# Side-chain swaps in a minibinder against an Hpt domain-containing protein

The target was an Hpt domain-containing protein from Lutimaribacter.

Target sequence: MKTAEARDTSGQLEQAIEGLRQKFLRELDERIFAFEDAMAQIRNGSNTQHALRHIHAMAHKQAGIAPSLGFAQIGEISRDLEGKIEKTLSDPDCAEKHQAWHKSLELLLDEMEQQLPDLA

Starting minibinder: SEEEIGENFAVLYFLARKKYRELGEEEPEELFAELREAIKIFKAKAEGKKVEAEGLSKKEIALIIIEILMKIVKDMPELQKKVEEVKKKVQ

Structure prediction before any mutation:
């Protein structure tokens, strides 16, 4: 019957979501590292446009995934960062726009770090 | 477990970075970049994945990570203690 099958499907969906949440958490440090590597490339003046597009891609993906896994704040800041990078790519010599995405990324990194486990 | 050690390395990385920001000191960017790469290699090796530095064991990579961490936190006694605790788990 559809009702019993629907309840079984809901339970399996919850298990699948929890699996994705655990994977998101398990890979969180790697995503933070990727953001920091890209930020360092920009700070060094190496491949700035490429690094900005990489930050944009990572923020876009995280904004799409994080809210559905229960990380609403990470998702919200990721979306804000995405938008600021877009504005910076459209006006890449503007120091104010670079300051804006950098500040947004530091806030994002702080929020992501709060989700990491404490030392055992 | 090696998975737990890898998680501890990531936490130590972030504690060190947070401490530099808290103190307002210039972050040693090259050392942090080296640390990120070494931690990525360690975790990939612990998972059985193919990585660079195939001639180094997981333990050897972990000891390199400890060495880099000690350089980063040389003036931070509380973090030095935490690094030493993780070093004991590596040995």
């Amino acid at each position: 019957m559809k009702t019993a099958e629907a309840r079984d499907t809901s339970g399996q969906l919850e298990q699948a979501i929890e699996g994705l949440r655990q994977k998101f958490l398990r890979e969180l440090d790697e995503r933070i590292f990727a953001f920091e590597d890209a930020m360092a490339q920009i700070r060094n003046g190496s491949n700035t446009q490429h690094a900005l597009r990489h930050i944009h891609a990572m923020a876009h993906k995280q904004a799409g995934i994080a809210p559905s896994l229960g990380f609403a704040q990470i998702g919200e800041i990721s979306r804000d960062l995405e938008g600021k990078i877009e504005k910076t790519l459209s006006d890449p010599d503007c120091a104010e726009k670079h300051q804006a995405w950098h500040k947004s990324l530091e806030l994002l990194l702080d929020e992501m770090e709060q989700q990491l486990p404490d030392l055992a | 477990s090696e998975e737990e050690i890898g998680e501890n390395f990531a936490v130590l990385y972030f504690l060190a970075r947070k401490k530099y920001r808290e103190l307002g000191e210039e972050e040693p960017e090259e050392l942090f970049a080296e640390l990120r790469e070494a931690i990525k290699i360690f975790k990939a090796k612990a998972e059985g994945k193919k990585v660079e530095a195939e001639g180094l064991s997981k333990k050897e990579i972990a000891l390199i990570i400890i060495e880099i961490l000690m350089k980063i936190v040389k003036d931070m006694p509380e973090l030095q203690k935490k690094v030493e605790e993780v070093k004991k788990k590596v040995q």

All structures and binding effects below were computed, so experiments might show something different.

## Y13E, R36E and K40E

Checked in silico, Y13E, R36E and K40E together looked like a downgrade from the starting template. The binder's Y13, on helix 1, and R36 and K40, on helix 2, had all rested against target F33. Y13 had also hydrogen-bonded to target E36, while R36 and K40 had formed salt bridges with target D37. The new design had no reliable binding pose, probably because its glutamates faced an acidic surface. The template was kept.

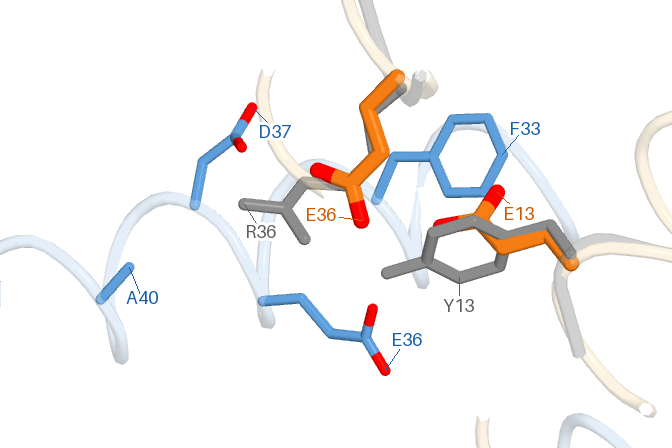
Binder swaps R36E and Y13E are laid onto the template's pose near target F33, E36, D37 and A40, with old side chains gray, new ones orange and target residues blue. These views use one predicted model apiece and draw its polar contacts as dashes; a bond that most other predictions lack is treated as absent in the text.

## V11F

Relative to the template, V11F gave a roughly equivalent predicted binder. On binder helix 1, valine had touched target L119, and phenylalanine reached both L119 and D118. There seemed to be room for a ring but no reward for it, so valine stayed.

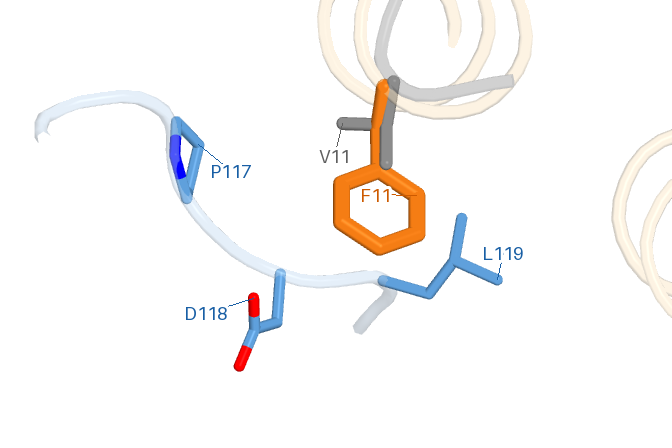
Binder swap V11F is shown beside target P117, D118 and L119.

## E29D and I39A

Prediction placed E29D with I39A far above the template. Both helix 2 positions kept their partners: binder D29 bridged to target R43, and binder A39 lay against target F33. Elsewhere, binder E3 and K43 gained contacts with target R26, and binder K18 paired with target E113. Binder R17 lost its packing against target E36, and binder R21 its bridge to target E106.

Shorter side chains may have let the helices settle differently, although this design alone could not separate the swaps. It became the template.

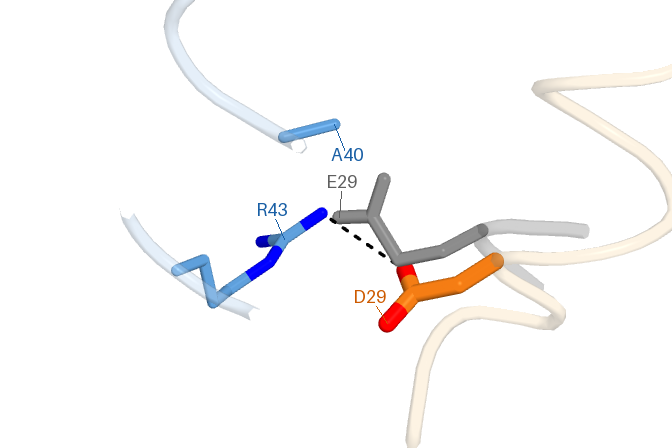
Binder swap E29D is shown beside target A40 and R43.

## E7D and F14V

What E7D and F14V did to predicted binding was leave it about as it was. On helix 1, binder D7 kept the contact with target P117 but lay near the like charge of target D29. Binder F14 had touched target I32, L109, E113 and L116, whereas valine reached only E113. Gains elsewhere, including a bridge from binder R21 to target E106, may have compensated. Neither swap was retained.

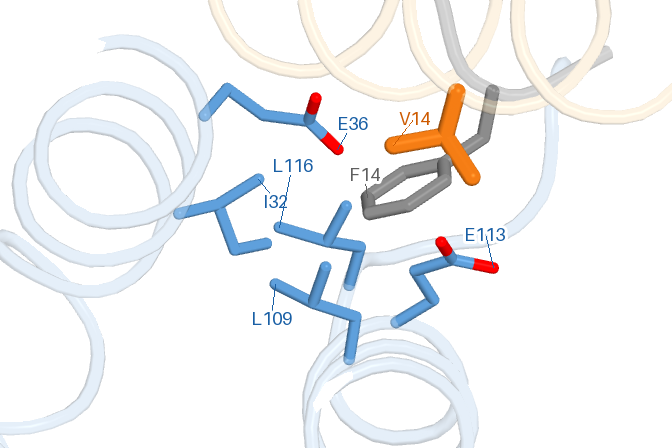
Binder swap F14V is shown among target I32, E36, L109, E113 and L116.

## A10D and A39S

The computed verdict on A10D with A39S was a probable large loss of affinity. Binder A10, on helix 1, had only grazed target D29, F33 and L116, while binder A39 had rested on F33. No dependable pose emerged. Aspartate may have been repelled by target D29, and serine's hydroxyl may have suited the aromatic ring poorly. Both alanines stayed.

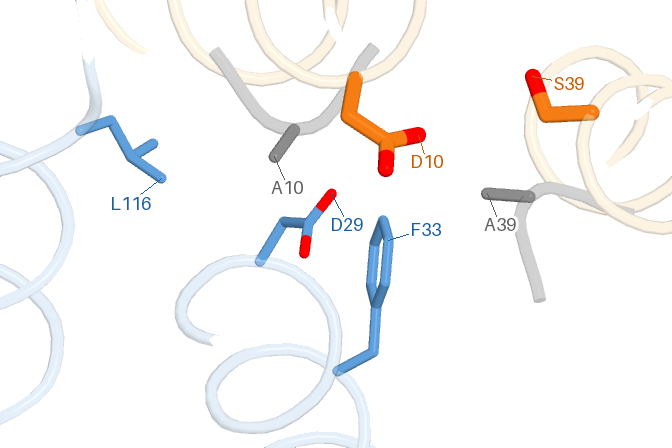
Binder swaps A10D and A39S are shown with target D29, F33 and L116.

## K43Q and E47P

In silico, K43Q with E47P looked like a step down. On helix 2, glutamine lost the salt bridge from binder K43 to target D29, and it hydrogen-bonded to the target backbone at D29 instead of R26. Proline removed binder E47's charge from beside target E30, but made no lasting contact and may have strained the helix. Bridges from binder D29 to target R43 and from binder R36 to target D37 also disappeared. The design was set aside.

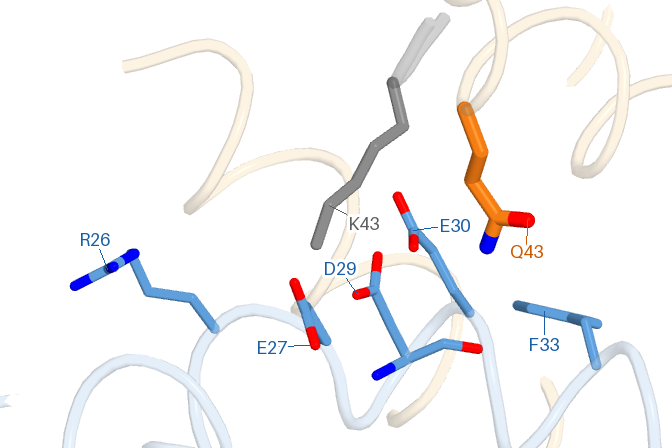
Binder swap K43Q is shown near target R26, E27, D29, E30 and F33.

## V11F and L12Y

Compared with the template, V11F with L12Y made a far poorer predicted binder. Binder V11 had touched target L116 and L119, and binder L12 had also met L119. The design could not be placed with confidence and was dropped. Since V11F alone had been tolerated, suspicion fell on the bulkier, more polar tyrosine or on the adjacent rings together, though that earlier test used a different template.

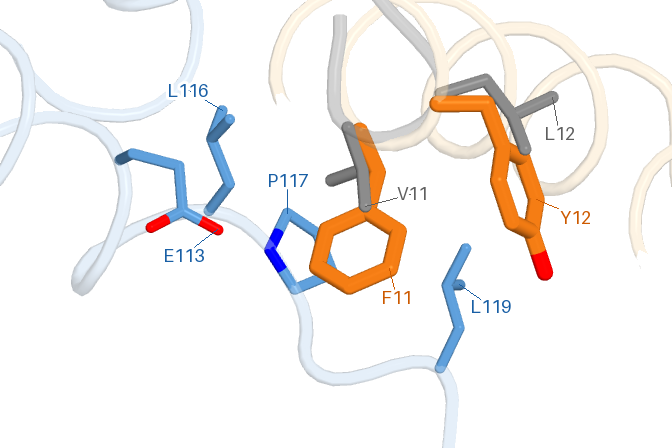
Binder swaps V11F and L12Y are shown with target E113, L116, P117 and L119.

## E3D and V11E

Modelling ranked E3D with V11E far below the template. Binder E3, on helix 1, had formed a salt bridge with target R26, and binder V11 had covered target L116 and L119. No convincing pose remained. Aspartate may have been too short for the bridge, while glutamate would have brought negative charge near the leucines and target E113. Neither swap was kept.

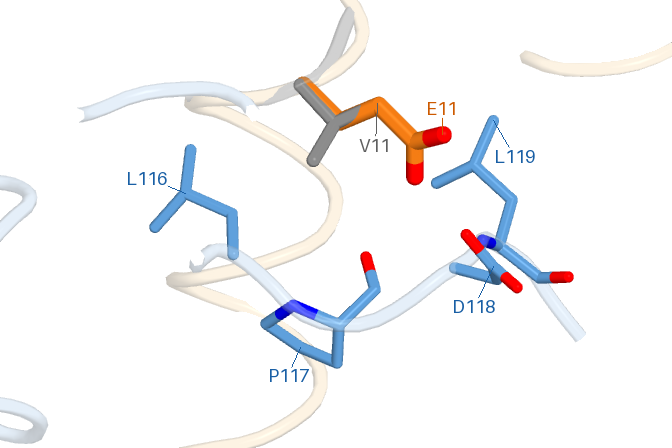
Binder swap V11E is laid onto the template's pose beside target L116, P117, D118 and L119.

## F14K and K82R

The predicted effect of F14K with K82R was to weaken binding greatly. Binder F14 had occupied the largely hydrophobic patch around target I32, L109 and L116, and binder K82, on helix 4, had leaned on target L119. The new pose was uncertain. Burying a lysine's charge in that patch was a plausible cause, but a contribution from K82R could not be excluded. The template stood.

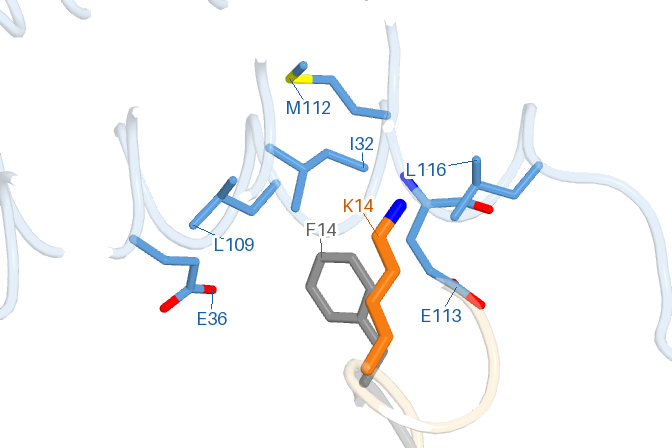
Binder swap F14K is laid onto the template's pose among target I32, E36, L109, M112, E113 and L116.

## K18H, R36Y and E47N

For K18H, R36Y and E47N, the calculation pointed to a steep fall in affinity. Binder K18 had paired with target E113, and binder R36 had bridged to target D37 while lying across target F33 and E36. The design found no trustworthy pose and was discarded. Losing those positive charges probably outweighed any relief from removing binder E47's charge beside target E30.

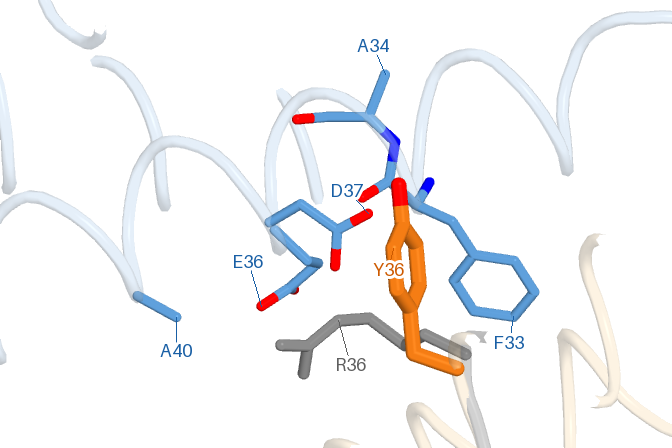
Binder swap R36Y is laid onto the template's pose near target F33, A34, E36, D37 and A40.

## F14V, K18H and R36A

Tested computationally, F14V, K18H and R36A looked like a severe downgrade. The swaps removed the binder's ring from the hydrophobic patch, along with its charged partners for target E113 and D37, and no reliable pose was found. F14V had been tolerated alongside E7D, so the lost charges were the likelier cause, though neither was tested alone. The template was unchanged.

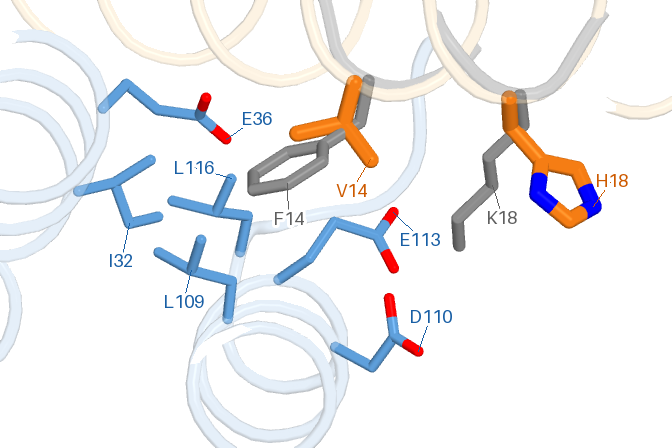
Binder swaps F14V and K18H are laid onto the template's pose with target I32, E36, L109, D110, E113 and L116.

## V11L

Relative to the template, V11L made a poorer predicted binder. Leucine touched target D118 and L119, where valine had touched L116 and L119. Packing was also lost between binder L12 and target L119, and between binder K43 and target D29. The longer side chain apparently disturbed the fit, so extra hydrophobic bulk was no help, and valine stayed.

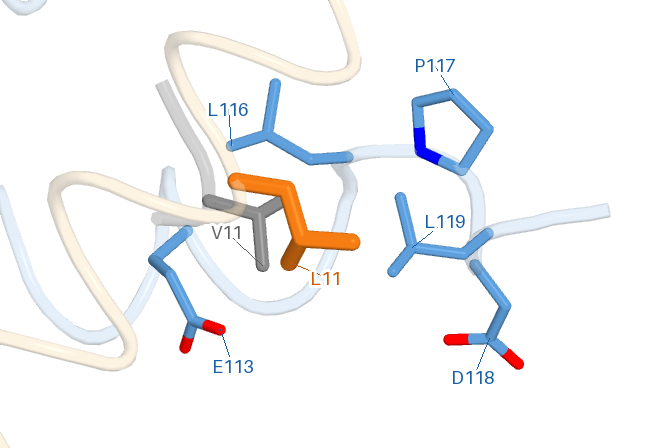
Binder swap V11L is shown with target E113, L116, P117, D118 and L119.

## D29E

Prediction placed the reversal D29E about level with the template. Either acid at binder position 29 bridged to target R43, and binder R21 regained its bridge to target E106. Because this design differed from the start only by I39A, it indicated that the smaller side chain against target F33 accounted for most of the earlier gain. The template kept its D29.

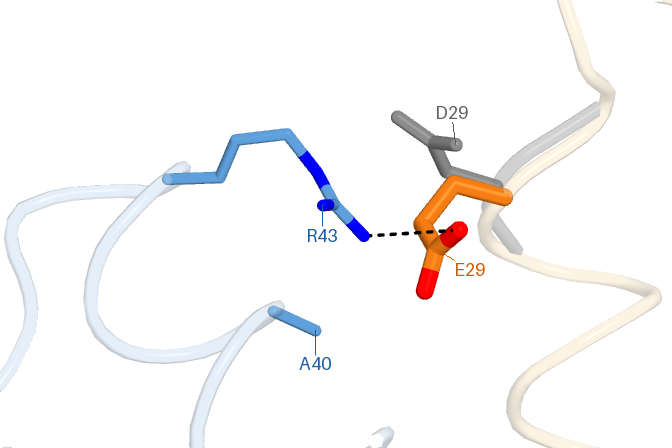
Binder swap D29E is shown beside target A40 and R43.

## E4Q, E7D and V11K

What E4Q, E7D and V11K did to modelled binding was strengthen it greatly. Binder K11 preserved valine's contacts with target L116 and L119, and added a salt bridge to target E113 and a hydrogen bond to its backbone. Binder Q4 reached target A120, whereas E4 had lacked a steady partner, and binder D7 stayed against target P117. Binder N8 also gained a hydrogen bond to the backbone of target A120, and binder R21 bridged to target E106 and D110.

Lysine seemed well suited, offering a hydrocarbon stem to the leucines and a positive tip to the acid, but no swap was isolated. All three entered the template.

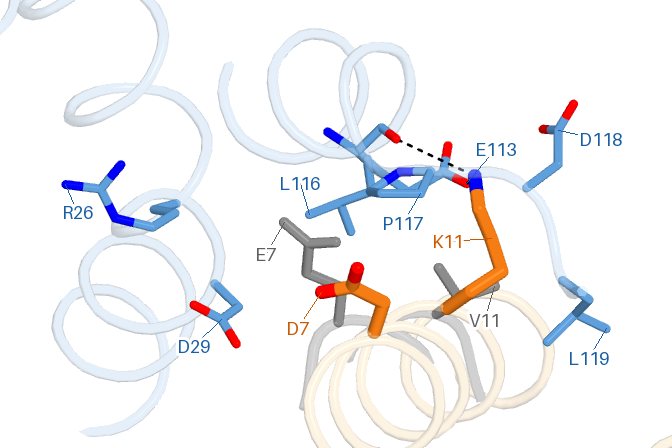
Binder swaps V11K and E7D are shown with target R26, D29, E113 and L116 through L119.

## N8L, K40Q and V86I

The computed reading of N8L, K40Q and V86I was a probable large drop in affinity. On helix 1, binder L8 still touched target L119 but could not make asparagine's hydrogen bond to target A120. Binder Q40 stayed against target F33 but lost the bridge to target D37. Binder position 86, on helix 4, only brushed L119 with either side chain. The missing polar contacts offered the likeliest explanation, and the design was not kept.

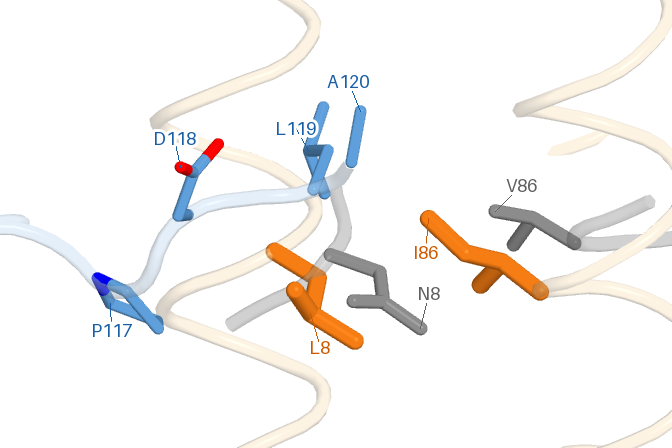
Binder swaps N8L and V86I are shown near target P117, D118, L119 and A120.

## R21Y

Checked in silico, R21Y looked like an upgrade. On helix 1, arginine's bridges to target E106 and D110 gave way to tyrosine lying against E106. Binder F14 moved from target I32 and L116 toward D110, binder R17 settled against target E36, and binder E27, in a loop, paired with target R43. Binder K18 lost its bridge to target E113. These mixed changes did not clearly explain the gain. The design became the template.

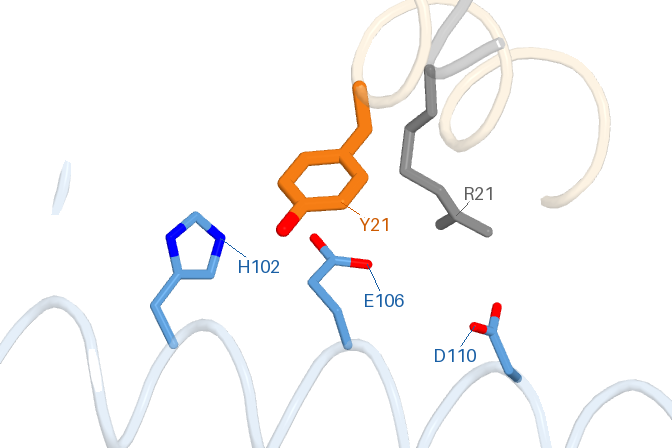
Binder swap R21Y is shown beside target H102, E106 and D110.

## K40W

Against this template, K40W made a far poorer predicted binder. Binder K40 had lain along target F33 and bridged to target D37, but tryptophan held no steady contact. The pose shifted, separating binder F14, Y21 and E27 from target D110, E106 and R43, respectively. The site seemed to need a slender, positive side chain, and lysine stayed.

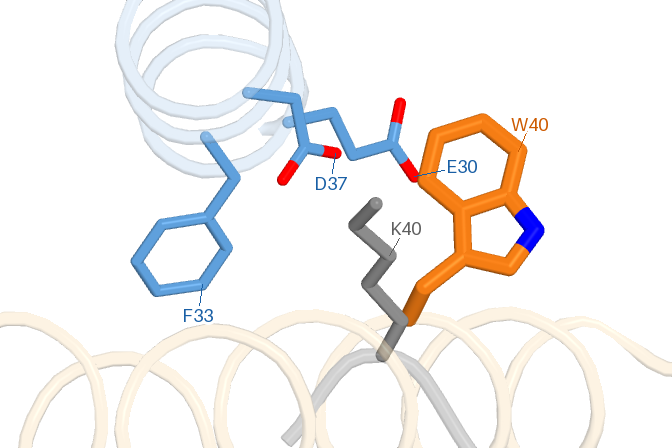
Binder swap K40W is shown near target E30, F33 and D37.

## The resulting design

The best design carried E4Q, E7D, V11K, R21Y, E29D and I39A. It had a confidently modelled interface and was predicted to bind far better than the start.

Final sequence: SEEQIGDNFAKLYFLARKKYYELGEEEPDELFAELREAAKIFKAKAEGKKVEAEGLSKKEIALIIIEILMKIVKDMPELQKKVEEVKKKVQ

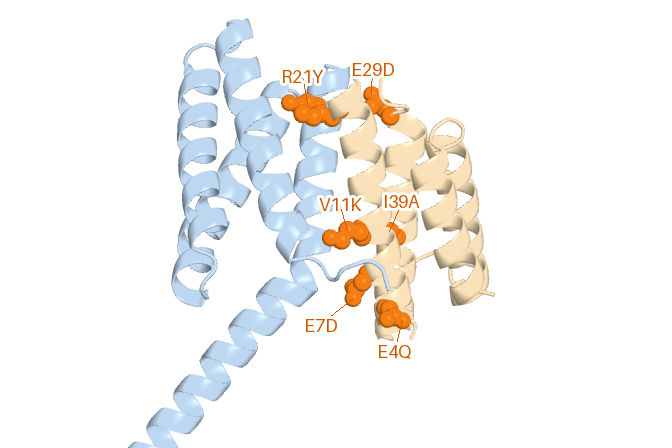
The whole final complex is shown with the target pale blue, the binder pale orange and side chains that differ from the start as orange spheres.

## What the target wanted from a binder

The predictions favored positive side chains on binder helices 1 and 2 that could lie against hydrophobic residues and also reach an acid. Binder R36 and K40 did so at target F33 and D37, and binder K11 at target L119 and E113. Binder R17, K18 and K43 supplied further salt bridges.

Around target F33, the favored binder had a small alanine at position 39 and retained A10 and Y13. Near the target's C-terminal end, it kept a hydrogen-bonding N8 and a hydrophobic L12. Tyrosine was preferred to arginine at binder position 21, position 14 accepted nonpolar phenylalanine or valine, and either acid at position 29 served target R43.

The predictions argued against tryptophan at binder position 40 and leucine at 11. On the less direct evidence of combined swaps, they also disfavored acids at 10, 11, 13, 36 and 40, lysine at 14, tyrosine at 12, proline at 47, and removal of the positive charges at 18, 36 and 43.